The target is a polymerase nucleotidyl transferase domain-containing protein from unclassified Elusimicrobiota, possibly just one domain of it.

Target sequence: MSKKINRKIKQYLKEINSLLPIKYAYVFGSYMNKHYDPLASDIDIAIFSNTINIKNRHDYTKMCIKSIFKYHLDIQPLLFNTRDLVATGNTFIEQEIKTRGHKIWG

Starting nanobody, the first parent, numbered sequentially: QVQLVESGGGLVQVGGSLRLSCVVSGSIGGYYRMGWYRQAPGKRREMVADILSDGDSYYAGSVKGRFTISRDNAKKTSYLQMNNVKPEDTGVYYCRLSDYAPYWGQGTQVTVSS

The predicted pose of the binder on its target:
């Protein structure tokens, strides 16, 4: 992972954290593949917060998306409640985030 | 299982117009984000436009004022209206859906001829 890109991602997460307390965050998806396609620009980030629930996830997702544009990165945020990280039966979180992802916060 | 199918790609003359569609099948969450990306040969795949479930939309600077993203939530469809196309708009256009997980379509080719 580029040091410049990693620094920008952490700056983004620090800004988000001031508005939405982040417990953990992971980079995942095609960006994390060792045979990474250098032409893919999207950076998938899973954000885990105790604040997120079904009722407020949409509004917080809007906030996260609106904050991206100043960093000139193609960040794709996905928001979860922290309990989803330890819940059983979520194959996407288990495989794509926990196994293949990279924790970048918490 | 969620599937995304793009359509409407093809050959278009410089200065012309083309409309792309992306239909989502399967179960989606309570809200979702749809977008269009493009990739020219030898270049990075880039965001073209995003639209949220409430209609708020965002554009890459290179297409702002020429392209319009819209969505029909009842049909689970997003549209990309491409006007005043330029040679640099040539590429494969991909639909993306982001909700509880990210999903991509297979892509549709757009070729701008002079």
């Amino acid at each position: 992972m580029s040091k410049k890109i990693n620094r920008k991602i952490k700056q983004y997460l620090k800004e988000i954290n001031s508005l939405l307390p982040i417990k953990y965050a992971y980079v995942f998806g095609s960006y994390m593949n060792k045979h990474y396609d250098p032409l893919a620009s999207d950076i998938d980030i899973a954000i885990f917060s105790n604040t997120i629930n079904i009722k407020n996830r949409h509004d917080y997702t809007k906030m996260c998306i609106k904050s991206i544009f100043k960093y000139h990165l193609d960040i794709q945020p996905l928001l979860f409640n922290t309990r989803d990280l330890v819940a059983t039966g979520n194959t996407f979180i288990e495989q794509e985030i926990k196994t293949r992802g990279h924790k970048i916060w918490g | 299982q969620v599937q995304l199918v793009e359509s409407g790609g093809g050959l278009v003359q410089v200065g012309g117009s083309l409309r792309l569609s992306c239909v989502v099948s399967g179960s989606i969450g309570g809200y979702y984000r749809m977008g269009w990306y493009r990739q020219a040969p030898g270049k990075r795949r880039e965001m073209v436009a995003d639209i949220l479930s409430d209609g708020d939309s965002y554009y890459a600077g290179s297409v702002k004022g020429r392209f319009t993203i819209s969505r029909d939530n009842a049909k689970k469809t997003s549209y990309l209206q491409m006007n005043n196309v330029k040679p640099e708009d040539t590429g494969v256009y991909y639909c993306r859906l982001s909700d509880y997980a990210p999903y991509w379509g297979q892509g549709t080719q757009v070729t701008v001829s002079s």

All structures and binding outcomes here come from computation rather than experiment.

## Mutant 1

Problem: What is the predicted binding consequence of Y31H, L52E, D56Q and Y100L?

Solution: Reduced binding, so the parent stays. In the parent, Y31 rests on target H58, L52 and D56 meet target K62, and Y100 lies against target R57 and F80. Removing D56's charge and Y100's ring may both matter, but the mutant cannot be placed reliably.

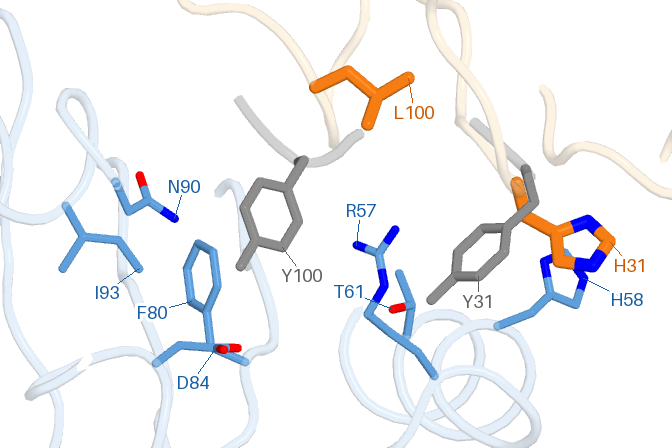
Y100L and Y31H overlaid on the parent's pose, with old side chains gray, new ones orange, and target residues including R57, H58 and F80 blue. Only one of the repeated predictions is pictured each time, with dashes for its possible hydrogen bonds; a bond that most other predictions lack is treated as absent in the text.

## Mutant 2

Problem: If you tried D56E and R96T, what would you expect for binding?

Solution: A predicted decline, with no dependable pose. Glutamate keeps the charge that D56 offers target K62, though on a longer arm. Threonine cannot reproduce R96's salt bridges to target D42 and D44, plausibly the greater cost. Neither change is kept.

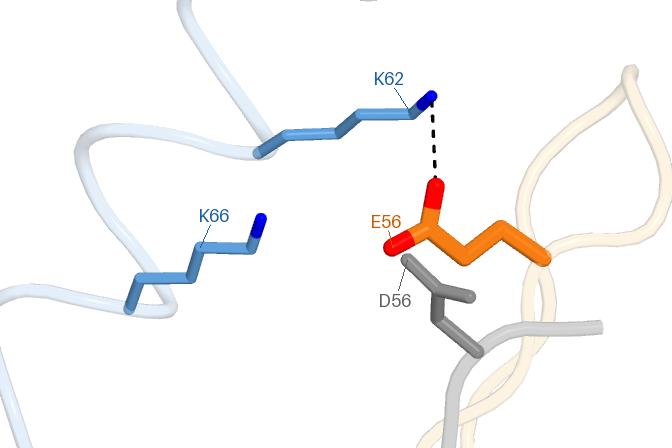
D56E beside target K62 and K66.

## Mutant 3

Problem: Would the Y100W, P102V mutant be predicted to bind more weakly than the parent, or more strongly?

Solution: Much more strongly, and it becomes the parent. In CDR3, W100 keeps tyrosine's contacts with target R57 and F80 and adds a backbone hydrogen bond to target N90. V102, like proline, sits against target F28 and F92. A broader ring and a branched hydrophobe plausibly suit these aromatic surroundings, but the changes come together and the whole pose shifts, so neither earns sole credit.

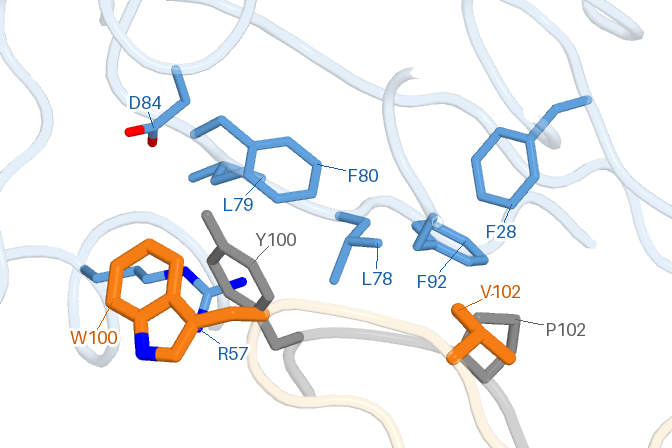
Y100W and P102V among target F28, R57, F80 and F92.

## Mutant 4

Problem: Would Y31K, L52A, R96K and S98A be expected to raise or lower binding?

Solution: Lower it, so the parent stands. K31 still meets target H58, K96 retains the salt bridge to target D44, and residue 98 still only grazes target L78. However, alanine gives up most of L52's packing on target H58, K62 and I65, and binder R33 loses its hydrogen bonds to target Q76 and P77. Either loss could contribute.

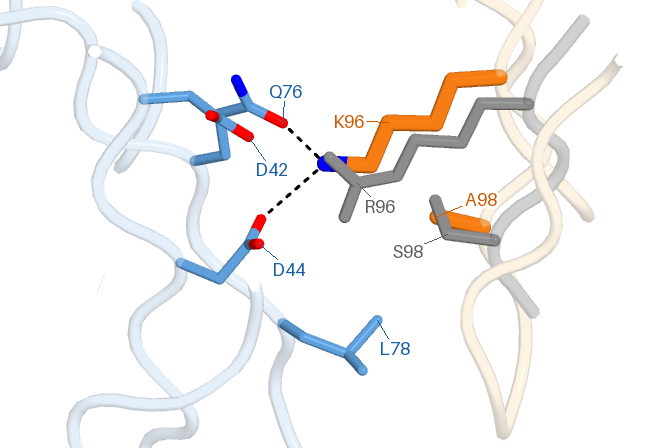
R96K and S98A near target D42, D44, Q76 and L78.

## Mutant 5

Problem: With R33K and S98L, would the modelled binder hold the target more firmly?

Solution: No, less firmly, and both are dropped. In CDR1, R33 hydrogen-bonds to target Q76 and the backbone of P77; lysine, lacking arginine's forked tip, keeps only the Q76 bond. L98 now packs against target L78, but binder W100 leaves target F80 for I54. The new packing apparently fails to repay these losses.

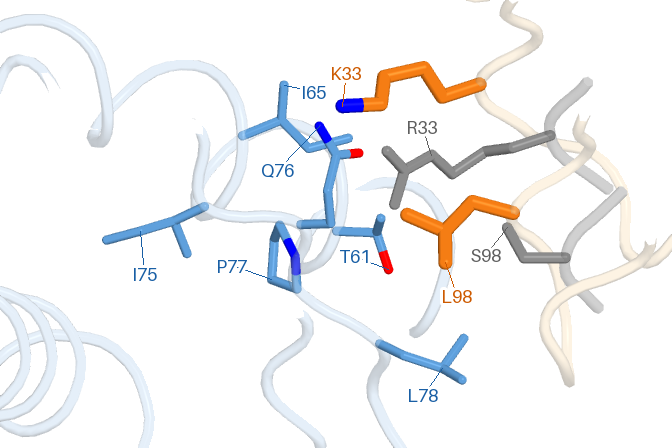
R33K and S98L with target Q76, P77 and L78.

## Mutant 6

Problem: Is predicted binding lost with D56L, R96P, S98Q and D99S?

Solution: Yes, it falls steeply and the parent remains. Binder D56, R96 and D99 pair with target K62, D44 and R57 respectively, and their replacements are all uncharged. Proline also constrains the CDR3 backbone. With no credible complex to inspect, these explanations remain inferences.

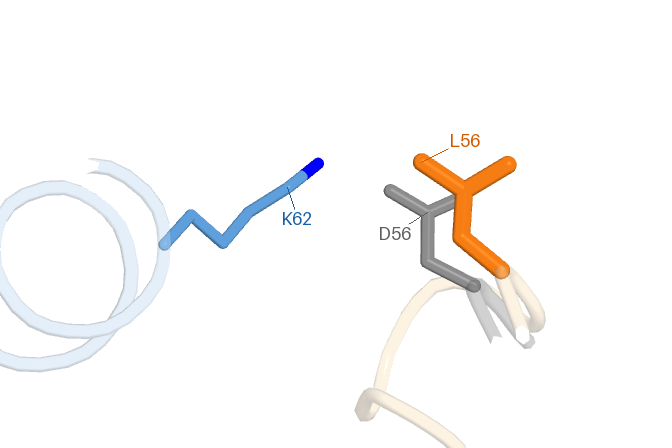
D56L overlaid on the parent's pose beside target K62.

## Mutant 7

Problem: Summarise the predicted effect of R33A and L52K on binding.

Solution: Greatly reduced binding, without a trustworthy pose; neither is kept. Alanine cannot supply R33's hydrogen bonds to target Q76 and P77. In CDR2, lysine brings positive charge to where L52 touches target K62, which may cause repulsion.

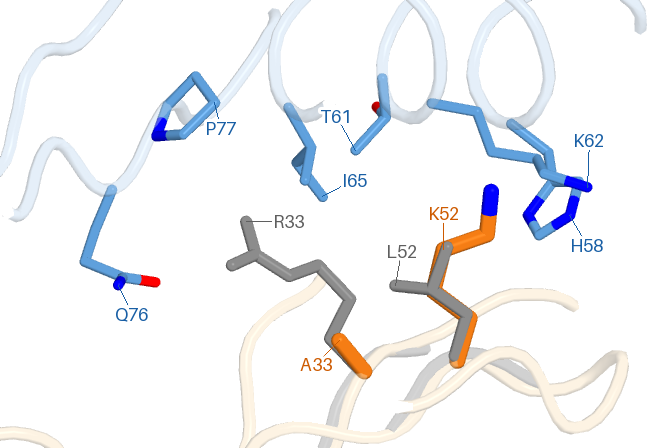
L52K and R33A overlaid on the parent's pose near target K62, Q76 and P77.

## Mutant 8

Problem: What binding outcome would you anticipate from D50N and L52R?

Solution: A large predicted decline, leaving the parent in place. Binder D50 only brushes target Q76, while arginine at 52 again puts positive charge near target K62. That fits the previous result, although the placement is uncertain and losing D50's charge could also matter.

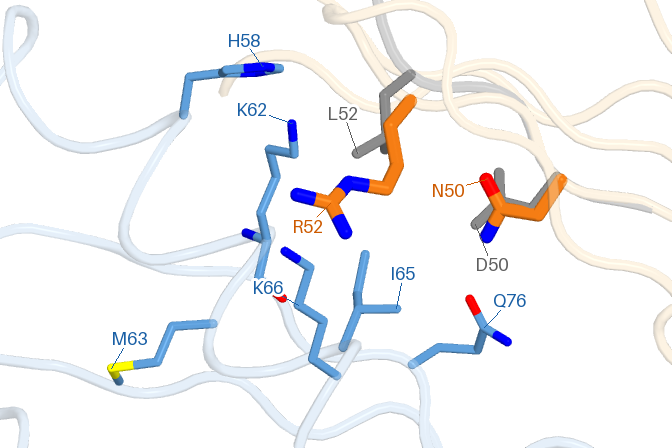
L52R and D50N overlaid on the parent's pose near target H58, K62 and Q76.

## Mutant 9

Problem: Should S53N with D54S give weaker or stronger predicted binding?

Solution: Weaker, so both are discarded. Binder residue 53 scarcely reaches target H58 in either form. Binder D54 hydrogen-bonds to that histidine and forms a salt bridge with target K62; short, neutral serine does neither. This is a likely cost, though binder R33 also loses its bond to target Q76.

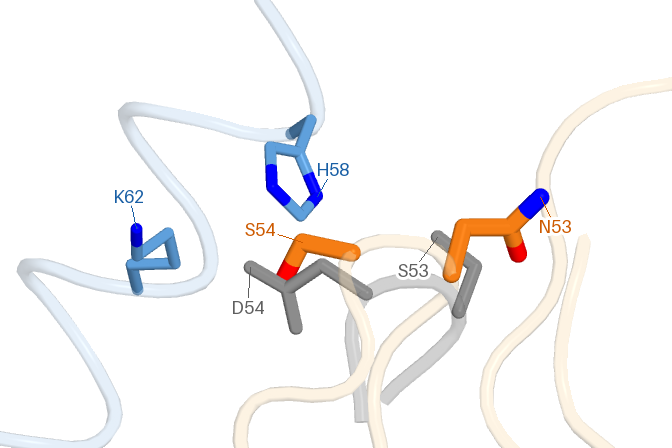
D54S and S53N beside target H58 and K62.

## Mutant 10

Problem: Relative to the parent, are L52Q and Y58R expected to raise or lower binding?

Solution: Raise it, giving a new parent. Q52 touches target H58, K62 and I65 more lightly than leucine does. R58 keeps tyrosine's contact with target I65, adds F69, and reaches far enough to hydrogen-bond to Q76 and the I75 backbone. Binder R45 also regains a salt bridge to target D42, while binder D54 and W100 lose hydrogen bonds. The added contacts may explain the gain, but neither change is tested alone.

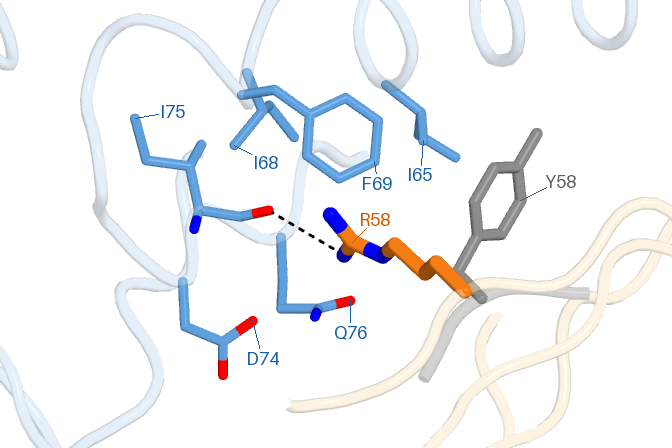
Y58R among target I65, F69, I75 and Q76.

## Mutant 11

Problem: Would Q52V, D99M, A101L and V102W give a firmer predicted grip?

Solution: No, a far looser one, and the parent is retained. A101 already meets target F92, and V102 meets target F28 and F92, so larger side chains may crowd this patch. Methionine also forfeits D99's salt bridge to target R57. No reliable model emerges to separate these effects from that of Q52V.

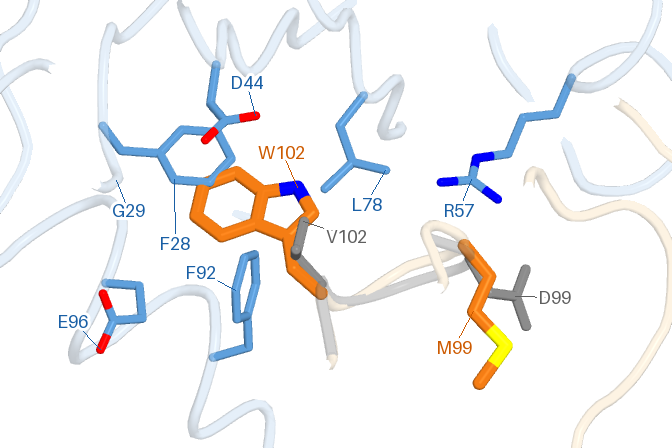
V102W and D99M overlaid on the parent's pose near target F28, R57 and F92.

## Mutant 12

Problem: Do D54Y and W100F cost predicted binding?

Solution: Yes, heavily, so neither carries forward. Tyrosine removes the charge pairing D54 with target K62, and phenylalanine offers target R57 and F80 a smaller ring than W100 does. Both are plausible costs, though the mutant's position is unresolved.

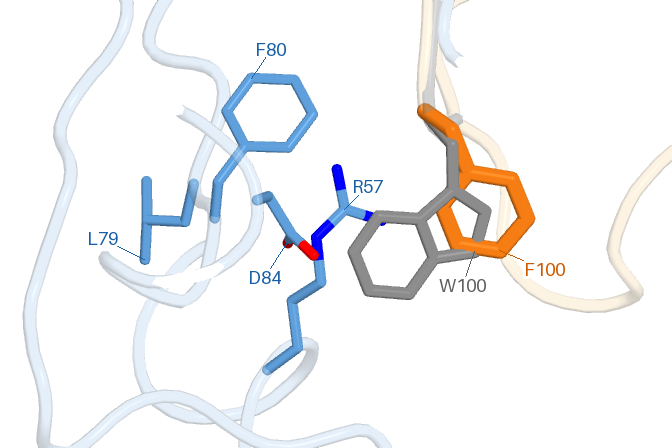
W100F overlaid on the parent's pose near target R57 and F80.

## Mutant 13

Problem: What do R33H and V102Q mean for predicted binding?

Solution: A sharp reduction, with no convincing pose; the parent stays. Histidine probably lacks the reach that lets R33 lie on target I65 while bonding to Q76 and P77. Glutamine puts a polar amide where V102 meets the nonpolar rings of target F28 and F92.

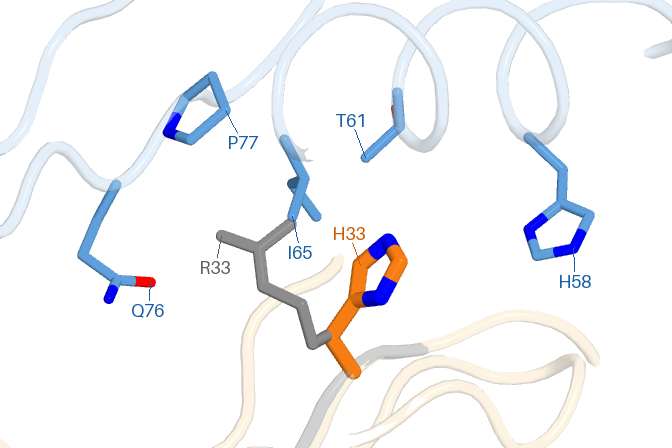
R33H overlaid on the parent's pose near target I65, Q76 and P77.

## Mutant 14

Problem: If you tried R33Y and R58K, how would you expect binding to respond?

Solution: With a steep predicted decline, so both are set aside. Y33 keeps the bond to target P77's backbone and touches T61, but loses I65 and Q76. K58 merely skims target D74, I75 and Q76, giving up arginine's hydrogen bonds and its packing on I65 and F69. Positive charge alone seems insufficient at 58.

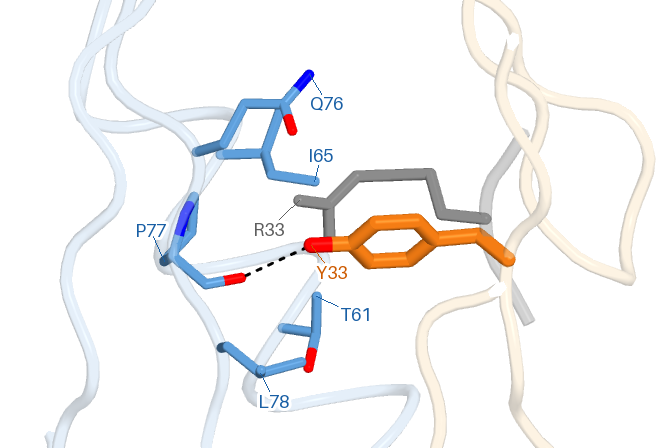
R33Y among target T61, I65, Q76 and P77.

## Mutant 15

Problem: Is binding modelled as weaker or stronger with S53D, D54L, R96G and V102P?

Solution: Far weaker, and the parent holds. Leucine cannot replace D54's salt bridge to target K62, and glycine deletes the R96 side chain that engages target D44 and Q76. Proline at 102 is tolerated in the starting design, which points toward the lost charges, but no dependable structure confirms this.

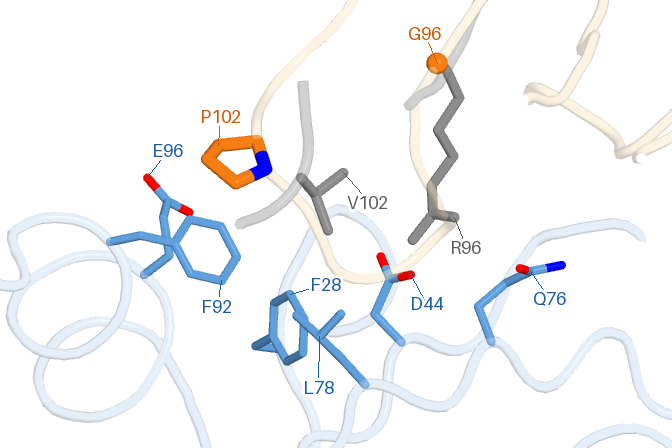
V102P and R96G overlaid on the parent's pose near target F28, D44, Q76 and F92.

## Mutant 16

Problem: Would you expect Y31V, S53Q, R58Y and D99W to raise or lower binding?

Solution: The prediction is that they raise it, and all four carry forward. V31 still rests on target H58, which residue 53 still only brushes. Y58 keeps the packing on target I65 and F69 without arginine's hydrogen bonds. W99 retains the backbone hydrogen bond to target R57 but loses the salt bridge. These contacts do not explain the gain, though they suggest that R58's hydrogen bonds and D99's charge are dispensable here.

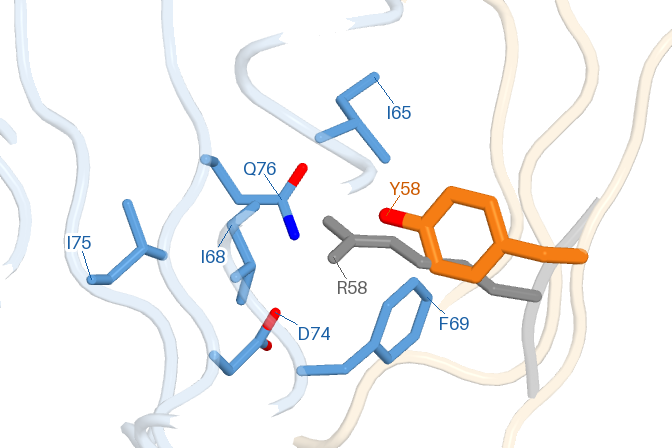
R58Y beside target I65, F69, I75 and Q76.

## Mutant 17

Problem: With Q52F and D56S, would the binder be predicted to hold on more tightly?

Solution: No, much less tightly, so the parent is unchanged. F52 extends glutamine's contacts with target H58 and K62 to T61 and I65, while S56 trades a salt bridge with target K62 for a hydrogen bond. The lost charge may outweigh the extra packing, or the ring may fit poorly.

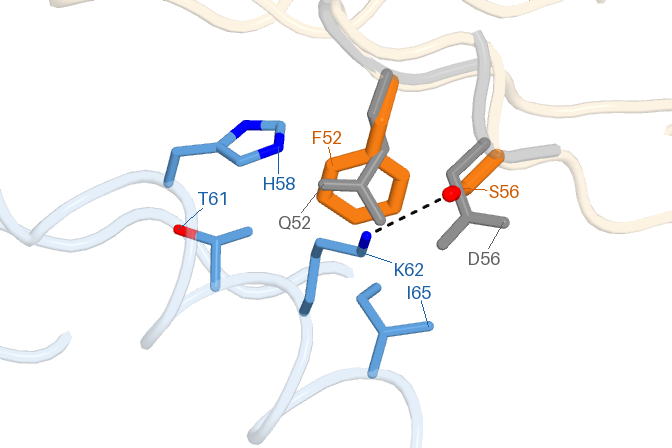
Q52F and D56S with target H58, T61, K62 and I65.

## Mutant 18

Problem: Is predicted binding lost with Q52I and S98V?

Solution: Yes, by a wide margin, and neither is kept. Q52 lies against target H58 and K62, and binder S98 sits just within reach of target L78. Both replacements branch close to the backbone and may fit awkwardly, but the complex is too uncertain to tell.

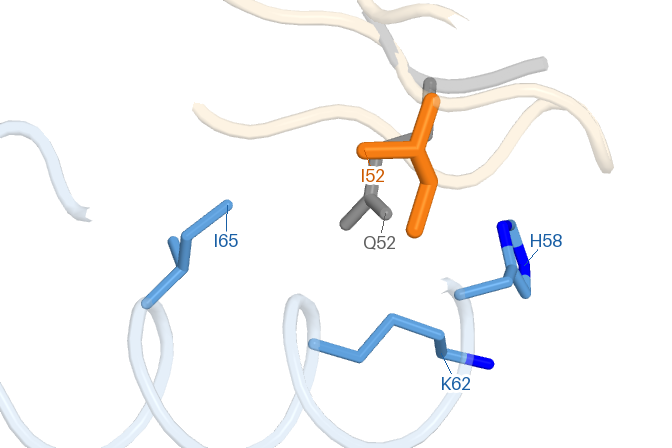
Q52I overlaid on the parent's pose near target H58, K62 and I65.

## What the predictions favor

Mutant 16 is the best overall, carrying Y31V, L52Q, S53Q, D99W, Y100W and P102V relative to the start. Its predicted binding is far better, with moderate confidence in the modelled interface.

Final sequence: QVQLVESGGGLVQVGGSLRLSCVVSGSIGGVYRMGWYRQAPGKRREMVADIQQDGDSYYAGSVKGRFTISRDNAKKTSYLQMNNVKPEDTGVYYCRLSWWAVYWGQGTQVTVSS

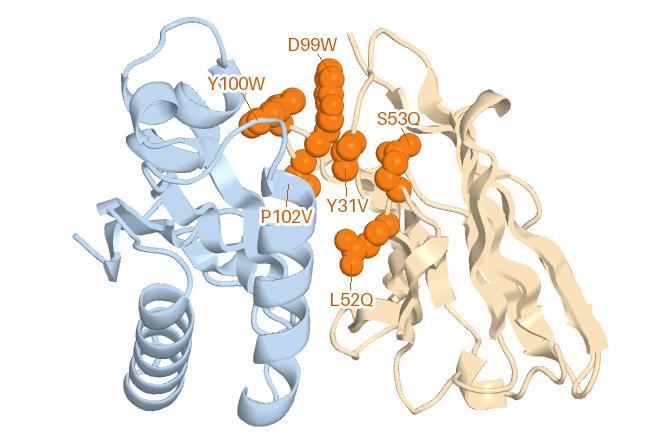
The final complex, with the target pale blue, the binder pale orange and side chains differing from the start as orange spheres.

The predictions favor a nonpolar CDR3 surface: tryptophan at 100 against target R57 and F80, and compact A101 and V102 against the patch formed by target F28 and F92. Tyrosine or arginine at 58 can cover target I65 and F69, and tyrosine or valine at 31 can meet target H58.

They also favor specific polar partners: R33 for target Q76 and the P77 backbone, R96 for target D44, and aspartates at 54 and 56 for target K62. Every mutant replacing one of these fares worse, although always alongside other changes. Framework Y37, R44 and R45, never varied, engage the target around L39, S41, D42 and Q76.

At binder position 52, the favored designs carry glutamine or leucine. The predictions argue against positive charge there, bulky or polar side chains at 102, smaller residues at 100, and giving up the key polar contacts merely to add packing.